# Shaping a nanobody against FlgB

An aspartate stands amid leucines and methionines on a helix of FlgB, a flagellar basal body rod protein from Acidobacteriota. The site around it includes neighbouring helices and an N-terminal loop.

The target sequence: MTQPSVTLNSLEAYLRLTSMREQVVTGNMANIDTPGYHTRDIDFSTELNRFLDAGSGDATVGATQQLHPASYEVASLLQRPDGNNVDLDREGTLLAELQLQHEMGVQLIKDRFHMILTAINGGGQ

The starting nanobody: QLQLVESGGGLVQAGGSMRLSCAASRNIINYQVGWHRQAPGKQRELVAKIMFTLVLFADSVKGRFTISRDNTKNTVYLQMNSLKVEDTAVYYCAAQRPSSDLQYWGQGTQVTVSS

Structure prediction before any mutation:
Amino acid sequence: MTQPSVTLNSLEAYLRLTSMREQVVTGNMANIDTPGYHTRDIDFSTELNRFLDAGSGDATVGATQQLHPASYEVASLLQRPDGNNVDLDREGTLLAELQLQHEMGVQLIKDRFHMILTAINGGGQ
Amino acid sequence: QLQLVESGGGLVQAGGSMRLSCAASRNIINYQVGWHRQAPGKQRELVAKIMFTLVLFADSVKGRFTISRDNTKNTVYLQMNSLKVEDTAVYYCAAQRPSSDLQYWGQGTQVTVSS
């Protein structure tokens, strides 16, 4: 039974998507006082899978530059009388989780490079 | 304050299978958890790592080992199949939060693969 190992291309897409979602979240927080503003989010799993399904697996720099994740309005939040539904506690928690996920992705990239370097330097056959 | 305890090691014939367990003293869902091994006279090397649903394997074990997590038991498993004499080593579980210099290690479990 095989279990696929992450590739550099998939890790780059993962990092780009976490950064894009962070930007959406910080945009929500910046609009806490904007009348009529509706909170936006990105479906991370769906967008990552869409990118990986469309990709050829070529791990080139810039492959993730073609990521155009769809954002959507989050409808299930309490709306204030001015129409704004931003919940700062929700957004702050999400931002912290995304920052952690991004740092985890960076660490996996470092680990992959270390494995490659170890195989080159000491890869006895 | 995170403690890791490995279990499941022992002696196995080449071609056999073995499952290692790494039990954590607390919730590790936000940790990267990996298995490292150190064969006699060699440097310790990362064998497998899991973070959320993402997994990373050393090329030498790809296709033979799998890694999984049981969040209800705070336990990470390394399933080792088609074992080779070259897999003989002490296997260590390690956990680390990103952006932290702290890496927590277990005491290790010996895996010996006989021909």

All structures and outcomes here are computed, not measured, with each effect drawn from a comparison of predicted interfaces. Numbering is sequential along each chain, and residues belong to the nanobody unless assigned to the target. Each variant is made from the parent sequence, the best design so far, and replaces it only by outranking it.

## CDR2 and the helix face

L56V shortens a CDR2 leucine that touches target V6, L108, D111, R112 and M115. Is it true that predicted binding weakens? It is, by a wide margin. The model finds no reliable placement for the variant, probably because valine cannot reach across the surface that leucine covers.

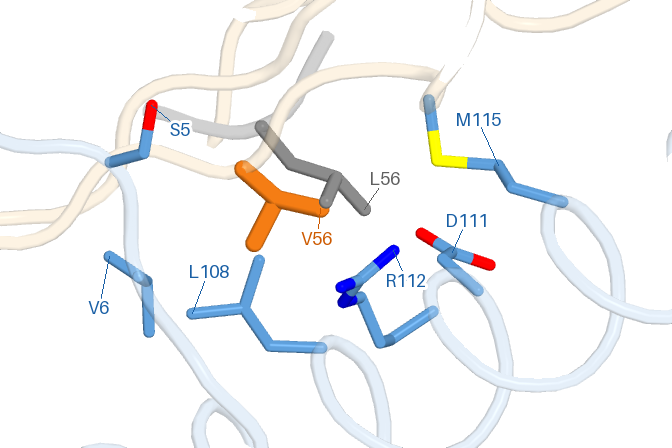
L56V is shown near target V6, L108, D111, R112 and M115, with the old side chain gray, the new one orange and the target's residues blue. The close-ups each come from a single predicted structure, whose polar contacts are dashed; the description keeps to bonds found in a majority of the models.

L56Q puts an amide in the same spot, while M51L replaces a CDR2 methionine lying against target M104 and L108. Does this variant retain, exceed or fall short of the parent's predicted binding? It falls far short, and its pose is uncertain. Burying a polar group may be costly, but the mutations cannot be judged separately.

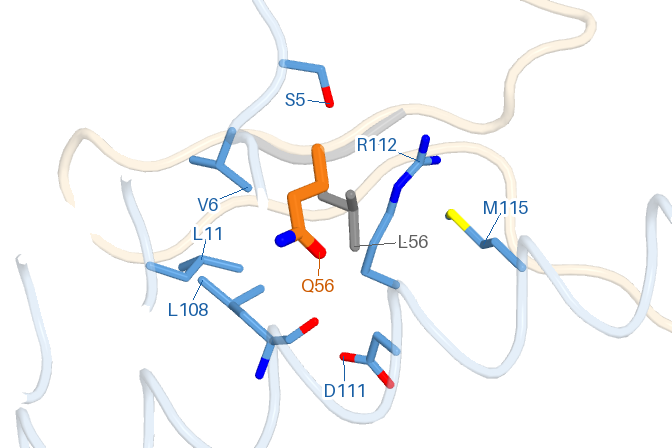
L56Q is laid onto the parent's pose beside target V6, L108, R112 and M115.

## CDR3 and CDR2 along the helix

In CDR3, P98G removes a proline touching target L100, E103 and M104, and S99N replaces a serine that grazes target E103. Is modelled binding tighter or looser? Tighter, and both mutations enter the parent sequence.

G98 only brushes target L100 and M104, but N99 settles against target E103, and M51 reaches target G105. Elsewhere, L56 leaves target V6, F57 stops packing against target S5, and D59 loses its salt bridge to target R112. Glycine's flexibility may help seat the asparagine, though neither mutation is tested alone.

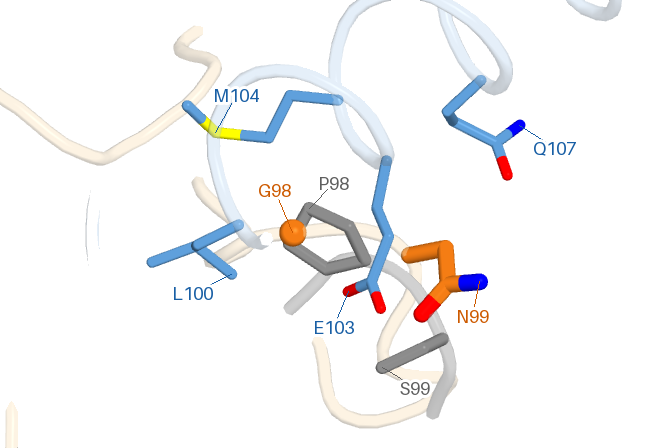
P98G and S99N appear with target L100, E103, M104 and Q107.

K49Y replaces a CDR2 lysine that rests on target L108 and forms a salt bridge with target D111. How does the variant stack up against its parent on predicted binding? It lands far behind, with no dependable pose. Lysine offers a slender hydrocarbon stem and a positive tip, so tyrosine probably suffers from its missing charge, its bulk or both.

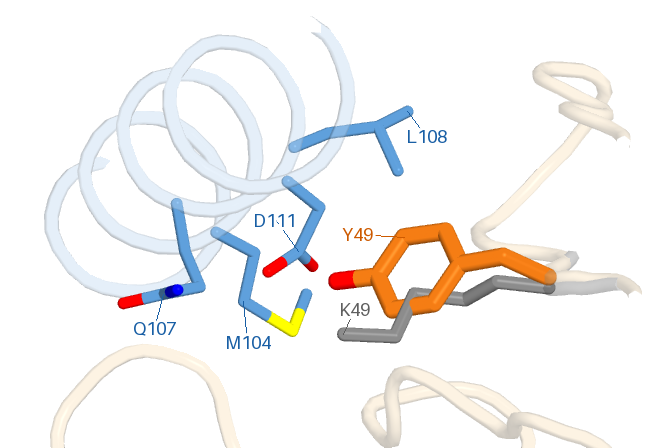
K49Y is overlaid on the parent's pose near target M104, Q107, L108 and D111.

M51I puts a branched side chain where methionine now touches target Y14, M104, G105 and L108. What is the net effect on computed binding? A gain, so I51 joins the parent sequence. It keeps all those neighbours except target G105, and the contacts alone do not explain the improvement. Perhaps the stiffer isoleucine has less freedom to lose on entering this hydrophobic patch.

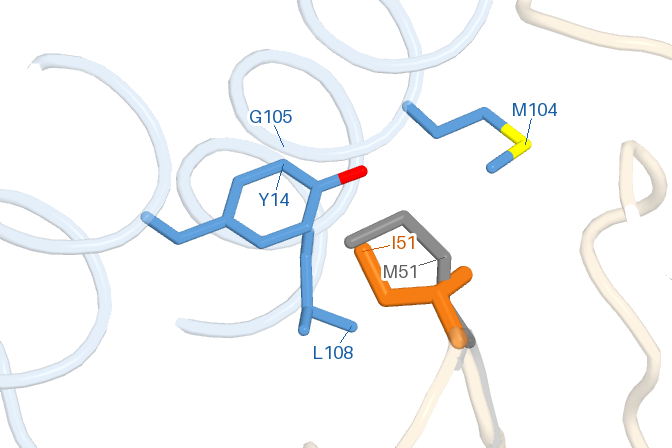
M51I is drawn among target Y14, M104, G105 and L108.

## Between the N-terminal loop and the helices

L54F enlarges a CDR2 leucine touching target V6 and Y14. With it, F57Y adds a hydroxyl to a residue that lies against target Q3 and hydrogen-bonds through its backbone to target S5. Is it true that this variant is a weaker predicted binder? Yes, much weaker, and no trustworthy pose emerges. Crowding by either side chain is a possible cause.

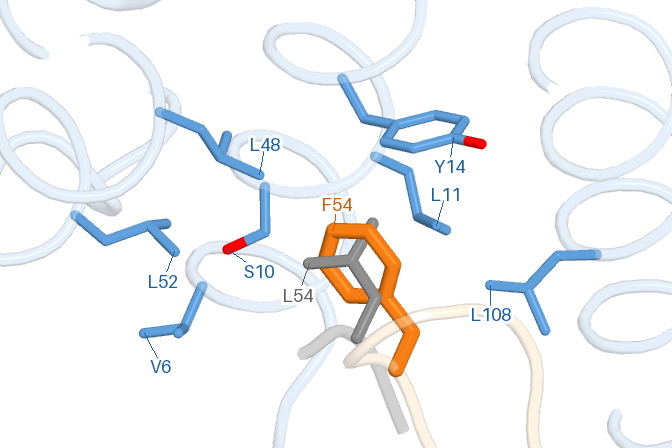
L54F is shown with target V6, S10, L11, Y14 and L108.

L56Y puts an aromatic ring where leucine meets target L108, D111, R112 and M115. Does expected binding match, surpass or fall short of the parent's? It falls far short.

The pose shifts, leaving Y56 just skimming target V6. F52 picks up target L11, G105 and L108, but N30 loses its hydrogen bond to target Q101, Q32 leaves target Q107, and L46 leaves target D111. The ring seems too large for leucine's space.

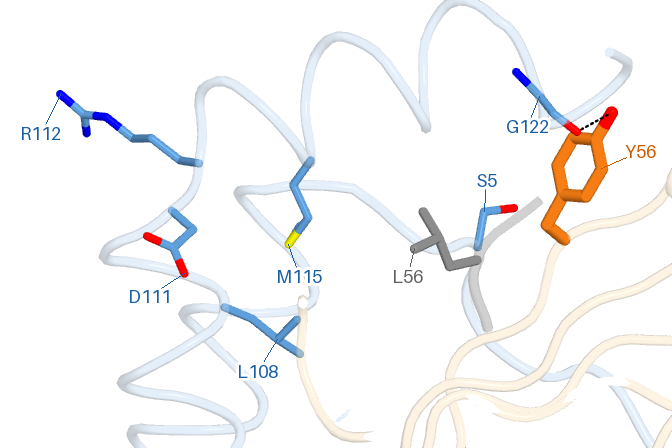
L56Y appears with target L108, D111, R112 and M115.

L56T sets a small, partly polar residue against that same stretch of target helix. Is predicted binding tighter or looser? Far looser, and the model cannot place the nanobody with confidence. Together, the substitutions here suggest that the site needs leucine's particular combination of reach, shape and nonpolar character.

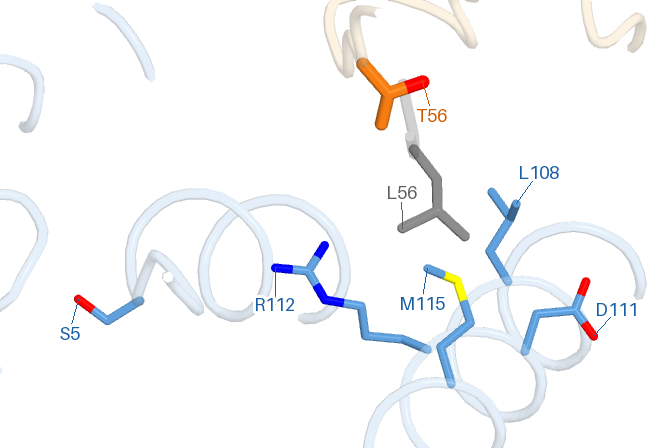
L56T is drawn beside target S5, L108, D111, R112 and M115.

## The CDRs across the helical surface

R97G strips away a CDR3 side chain resting on target L100, while G98K adds one where glycine lightly touches target L100 and M104. How does this variant compare with the parent sequence on modelled binding? It trails badly.

K98 takes up target L100, and G97 has no lasting contact. Packing grows around target S5 and V6, but N30, I51 and N99 lose their respective contacts with target Q101, Y14 and E103. Moving the long, charged side chain along by one position may tilt the interface.

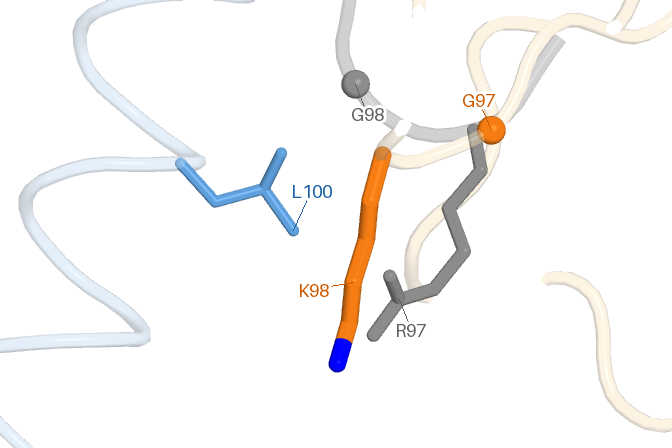
R97G and G98K are shown near target L100, with the parent laid onto the variant's pose.

Q32H changes a CDR1 glutamine touching target M104 and Q107, and K49Y replaces the lysine that meets target L108 and D111. What is the net result for predicted binding? A large loss, with no convincing pose. K49Y was very costly alone in an earlier parent and could account for this, leaving histidine's effect unknown.

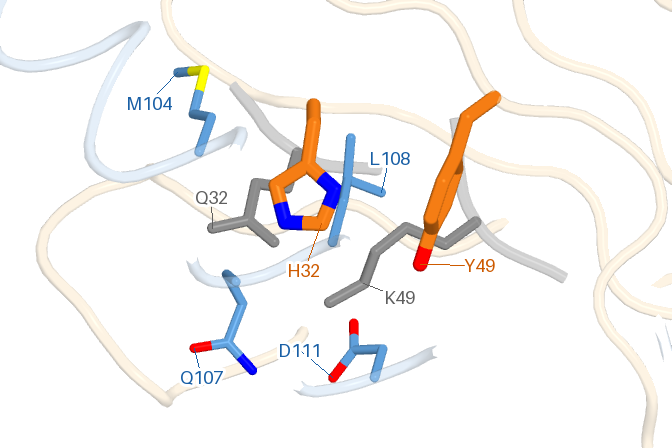
Q32H and K49Y appear beside target M104, Q107, L108 and D111.

I51F enlarges the residue against target Y14, M104 and L108, while T53I replaces a CDR2 threonine that grazes target L48, N49 and L52. True or false: is the variant predicted to bind more weakly? True, it becomes weaker.

F51 keeps the same partners, and I53 meets target L48 and L52. F52 gains target L48, while Q32 gains target L108 and a hydrogen bond to the backbone of target M104. However, N30, L54 and L56 lose their respective contacts with target Q101, V6 and L108. Extra hydrophobic bulk may improve one patch at its neighbours' expense.

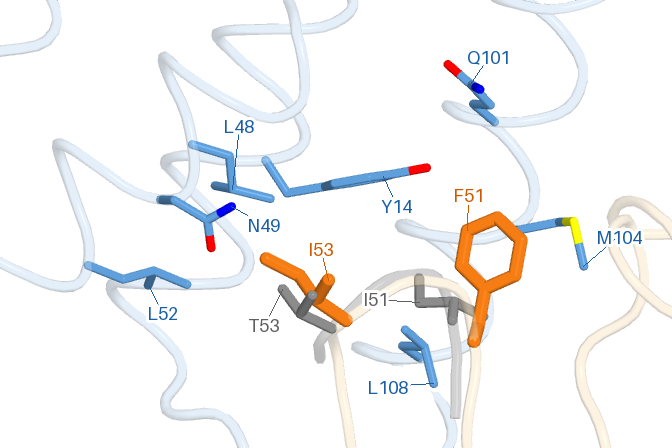
I51F and T53I are drawn with target Y14, L48, L52, M104 and L108.

K49S shortens the lysine that touches target L108 and pairs with target D111, and L54Y replaces the leucine against target V6 and Y14. Does the variant keep, exceed or fall below the parent's computed binding? It falls far below, and its placement is unresolved. Serine cannot form the salt bridge, and tyrosine may crowd its neighbours, so either could be responsible.

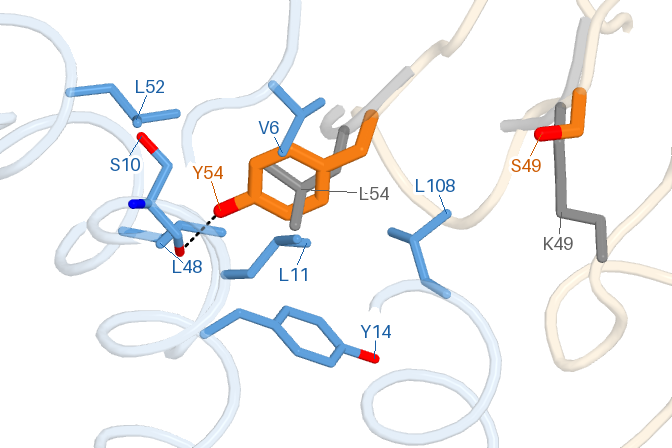
L54Y and K49S are shown with target V6, L11, Y14 and L108.

I51E brings an acid to the position facing target Y14, M104 and L108, while R97H replaces the arginine on target L100. Should we expect tighter or looser binding? Much looser in the model, which gives no reliable pose. Burying a carboxylate among hydrophobic residues is a likely penalty, although the histidine may contribute.

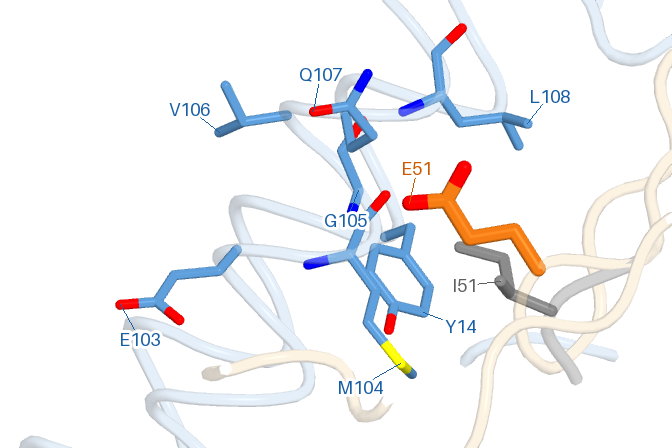
I51E is laid onto the parent's pose near target Y14, M104, G105 and L108.

## The CDR2 strand and its surroundings

V55L lengthens a CDR2 residue that touches target Q3 and shares a backbone-to-backbone hydrogen bond with target V6. Alongside it, G98Y replaces the glycine skimming target L100 and M104. Where does the variant stand against its parent on predicted binding? Far behind, without a settled pose. Both mutations add bulk, which could disturb the backbone pairing or the bend of CDR3.

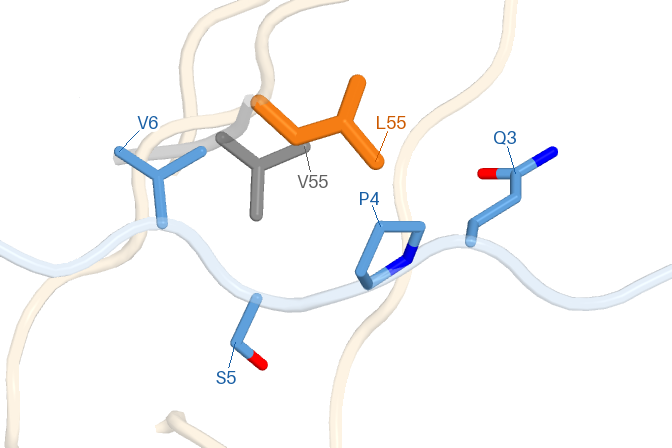
V55L appears beside target Q3, P4, S5 and V6.

Q32G removes the side chain lying against target M104 and Q107, and V55A trims the valine beside target Q3 and V6. What is the net effect on modelled binding? A gain, and the parent sequence takes both mutations.

G32 only brushes target M104, while A55 retains both the contact with target Q3 and the backbone bond to target V6. L56 regains target V6, and F57 adds packing against target P4 and S5. Smaller side chains may let the target's loop nestle closer, though the credit cannot be divided between them.

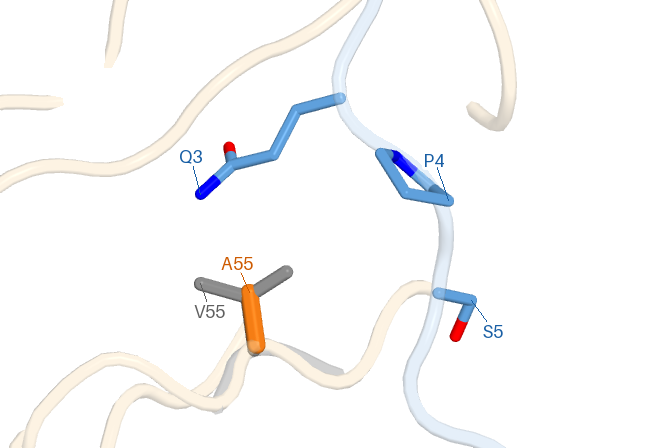
V55A is drawn with target Q3, P4 and S5.

L54F enlarges the leucine on target V6 and Y14, and A55T adds a branch to the alanine that touches target Q3 and bonds to target V6. Is it true that computed binding weakens? It is, sharply.

F54 extends its contacts to target S10 and L108, but T55 lacks the backbone bond and merely grazes target P4 and V6. N30 loses its bond to target Q101, I51 leaves target Y14, and F57 no longer packs against target S5. The larger pair may wedge the two backbones apart.

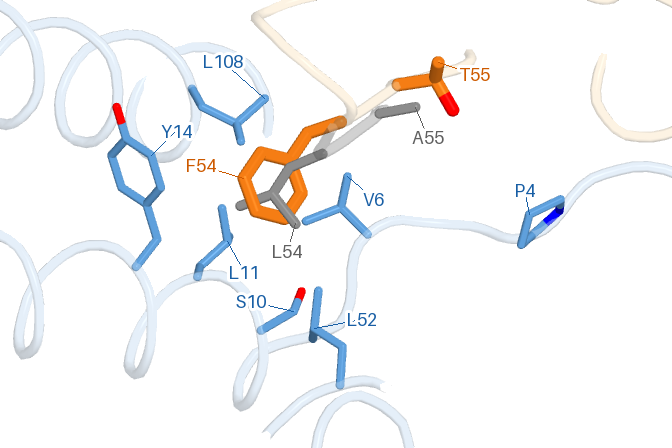
L54F and A55T are shown among target P4, V6, S10, Y14 and L108.

I51M restores methionine against target Y14, M104 and L108, while F52H replaces a CDR2 phenylalanine now resting on target F44, S45 and L48. Does the variant retain, exceed or fall short of the parent's predicted binding? It falls short.

M51 keeps the same partners, but H52 leaves phenylalanine's patch for target Y14, and N30 loses its bond to target Q101. Histidine may be too polar for that patch, although methionine, which ranked below isoleucine earlier, could share the cost.

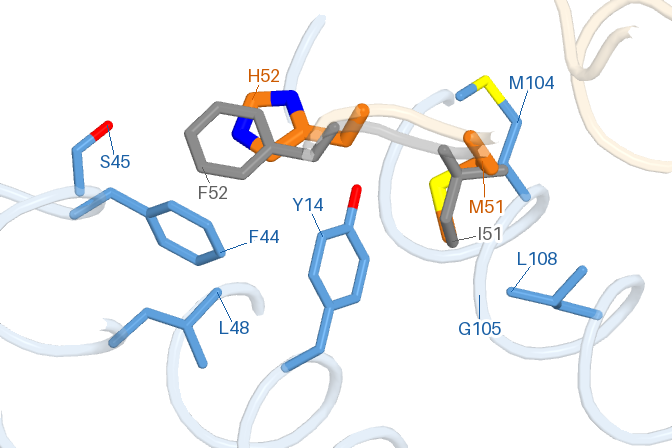
I51M and F52H appear with target Y14, F44, S45, L48, M104 and L108.

## The whole interface

The best design carries Q32G, M51I, V55A, P98G and S99N. It ranks far above the start, and its interface is predicted with confidence.

Its sequence: QLQLVESGGGLVQAGGSMRLSCAASRNIINYGVGWHRQAPGKQRELVAKIIFTLALFADSVKGRFTISRDNTKNTVYLQMNSLKVEDTAVYYCAAQRGNSDLQYWGQGTQVTVSS

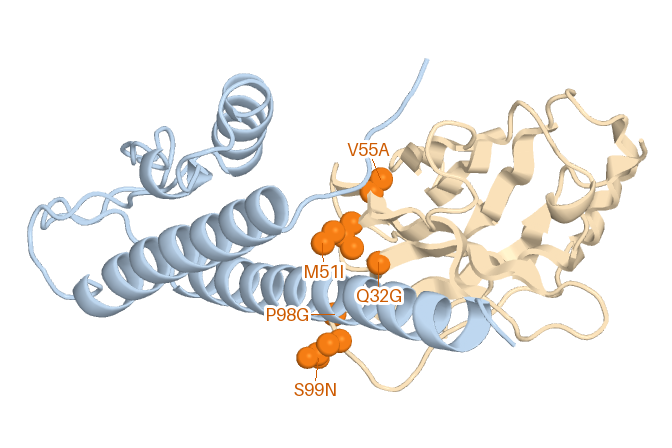
The final complex shows the target in pale blue and the nanobody in pale orange, with side chains that differ from the start as orange spheres.

The predictions favor a closely fitted, mostly hydrophobic CDR2. Leucine at 56 spans target V6 and the helix face from L108 to M115, while lysine at 49 supplies a positive partner for target D111. Isoleucine at 51 suits target Y14, M104 and L108. These three preferences have support from single mutations.

Paired mutations give less certain support to phenylalanine at 52 against target F44 and L48, leucine at 54 against target V6 and Y14, and alanine at 55, whose backbone pairs with the target's loop. They also favor glycine at 32 and 98, with R97 and N99 reaching target L100 and E103.

The modelled results argue against shorter, polar or aromatic residues at 56 and against giving up the lysine at 49. More tentatively, they discourage an acid at 51, rings at 51 or 54, and extra bulk at 55 or 98. A larger side chain can touch more of FlgB and still lower predicted binding, so check what its neighbours lose.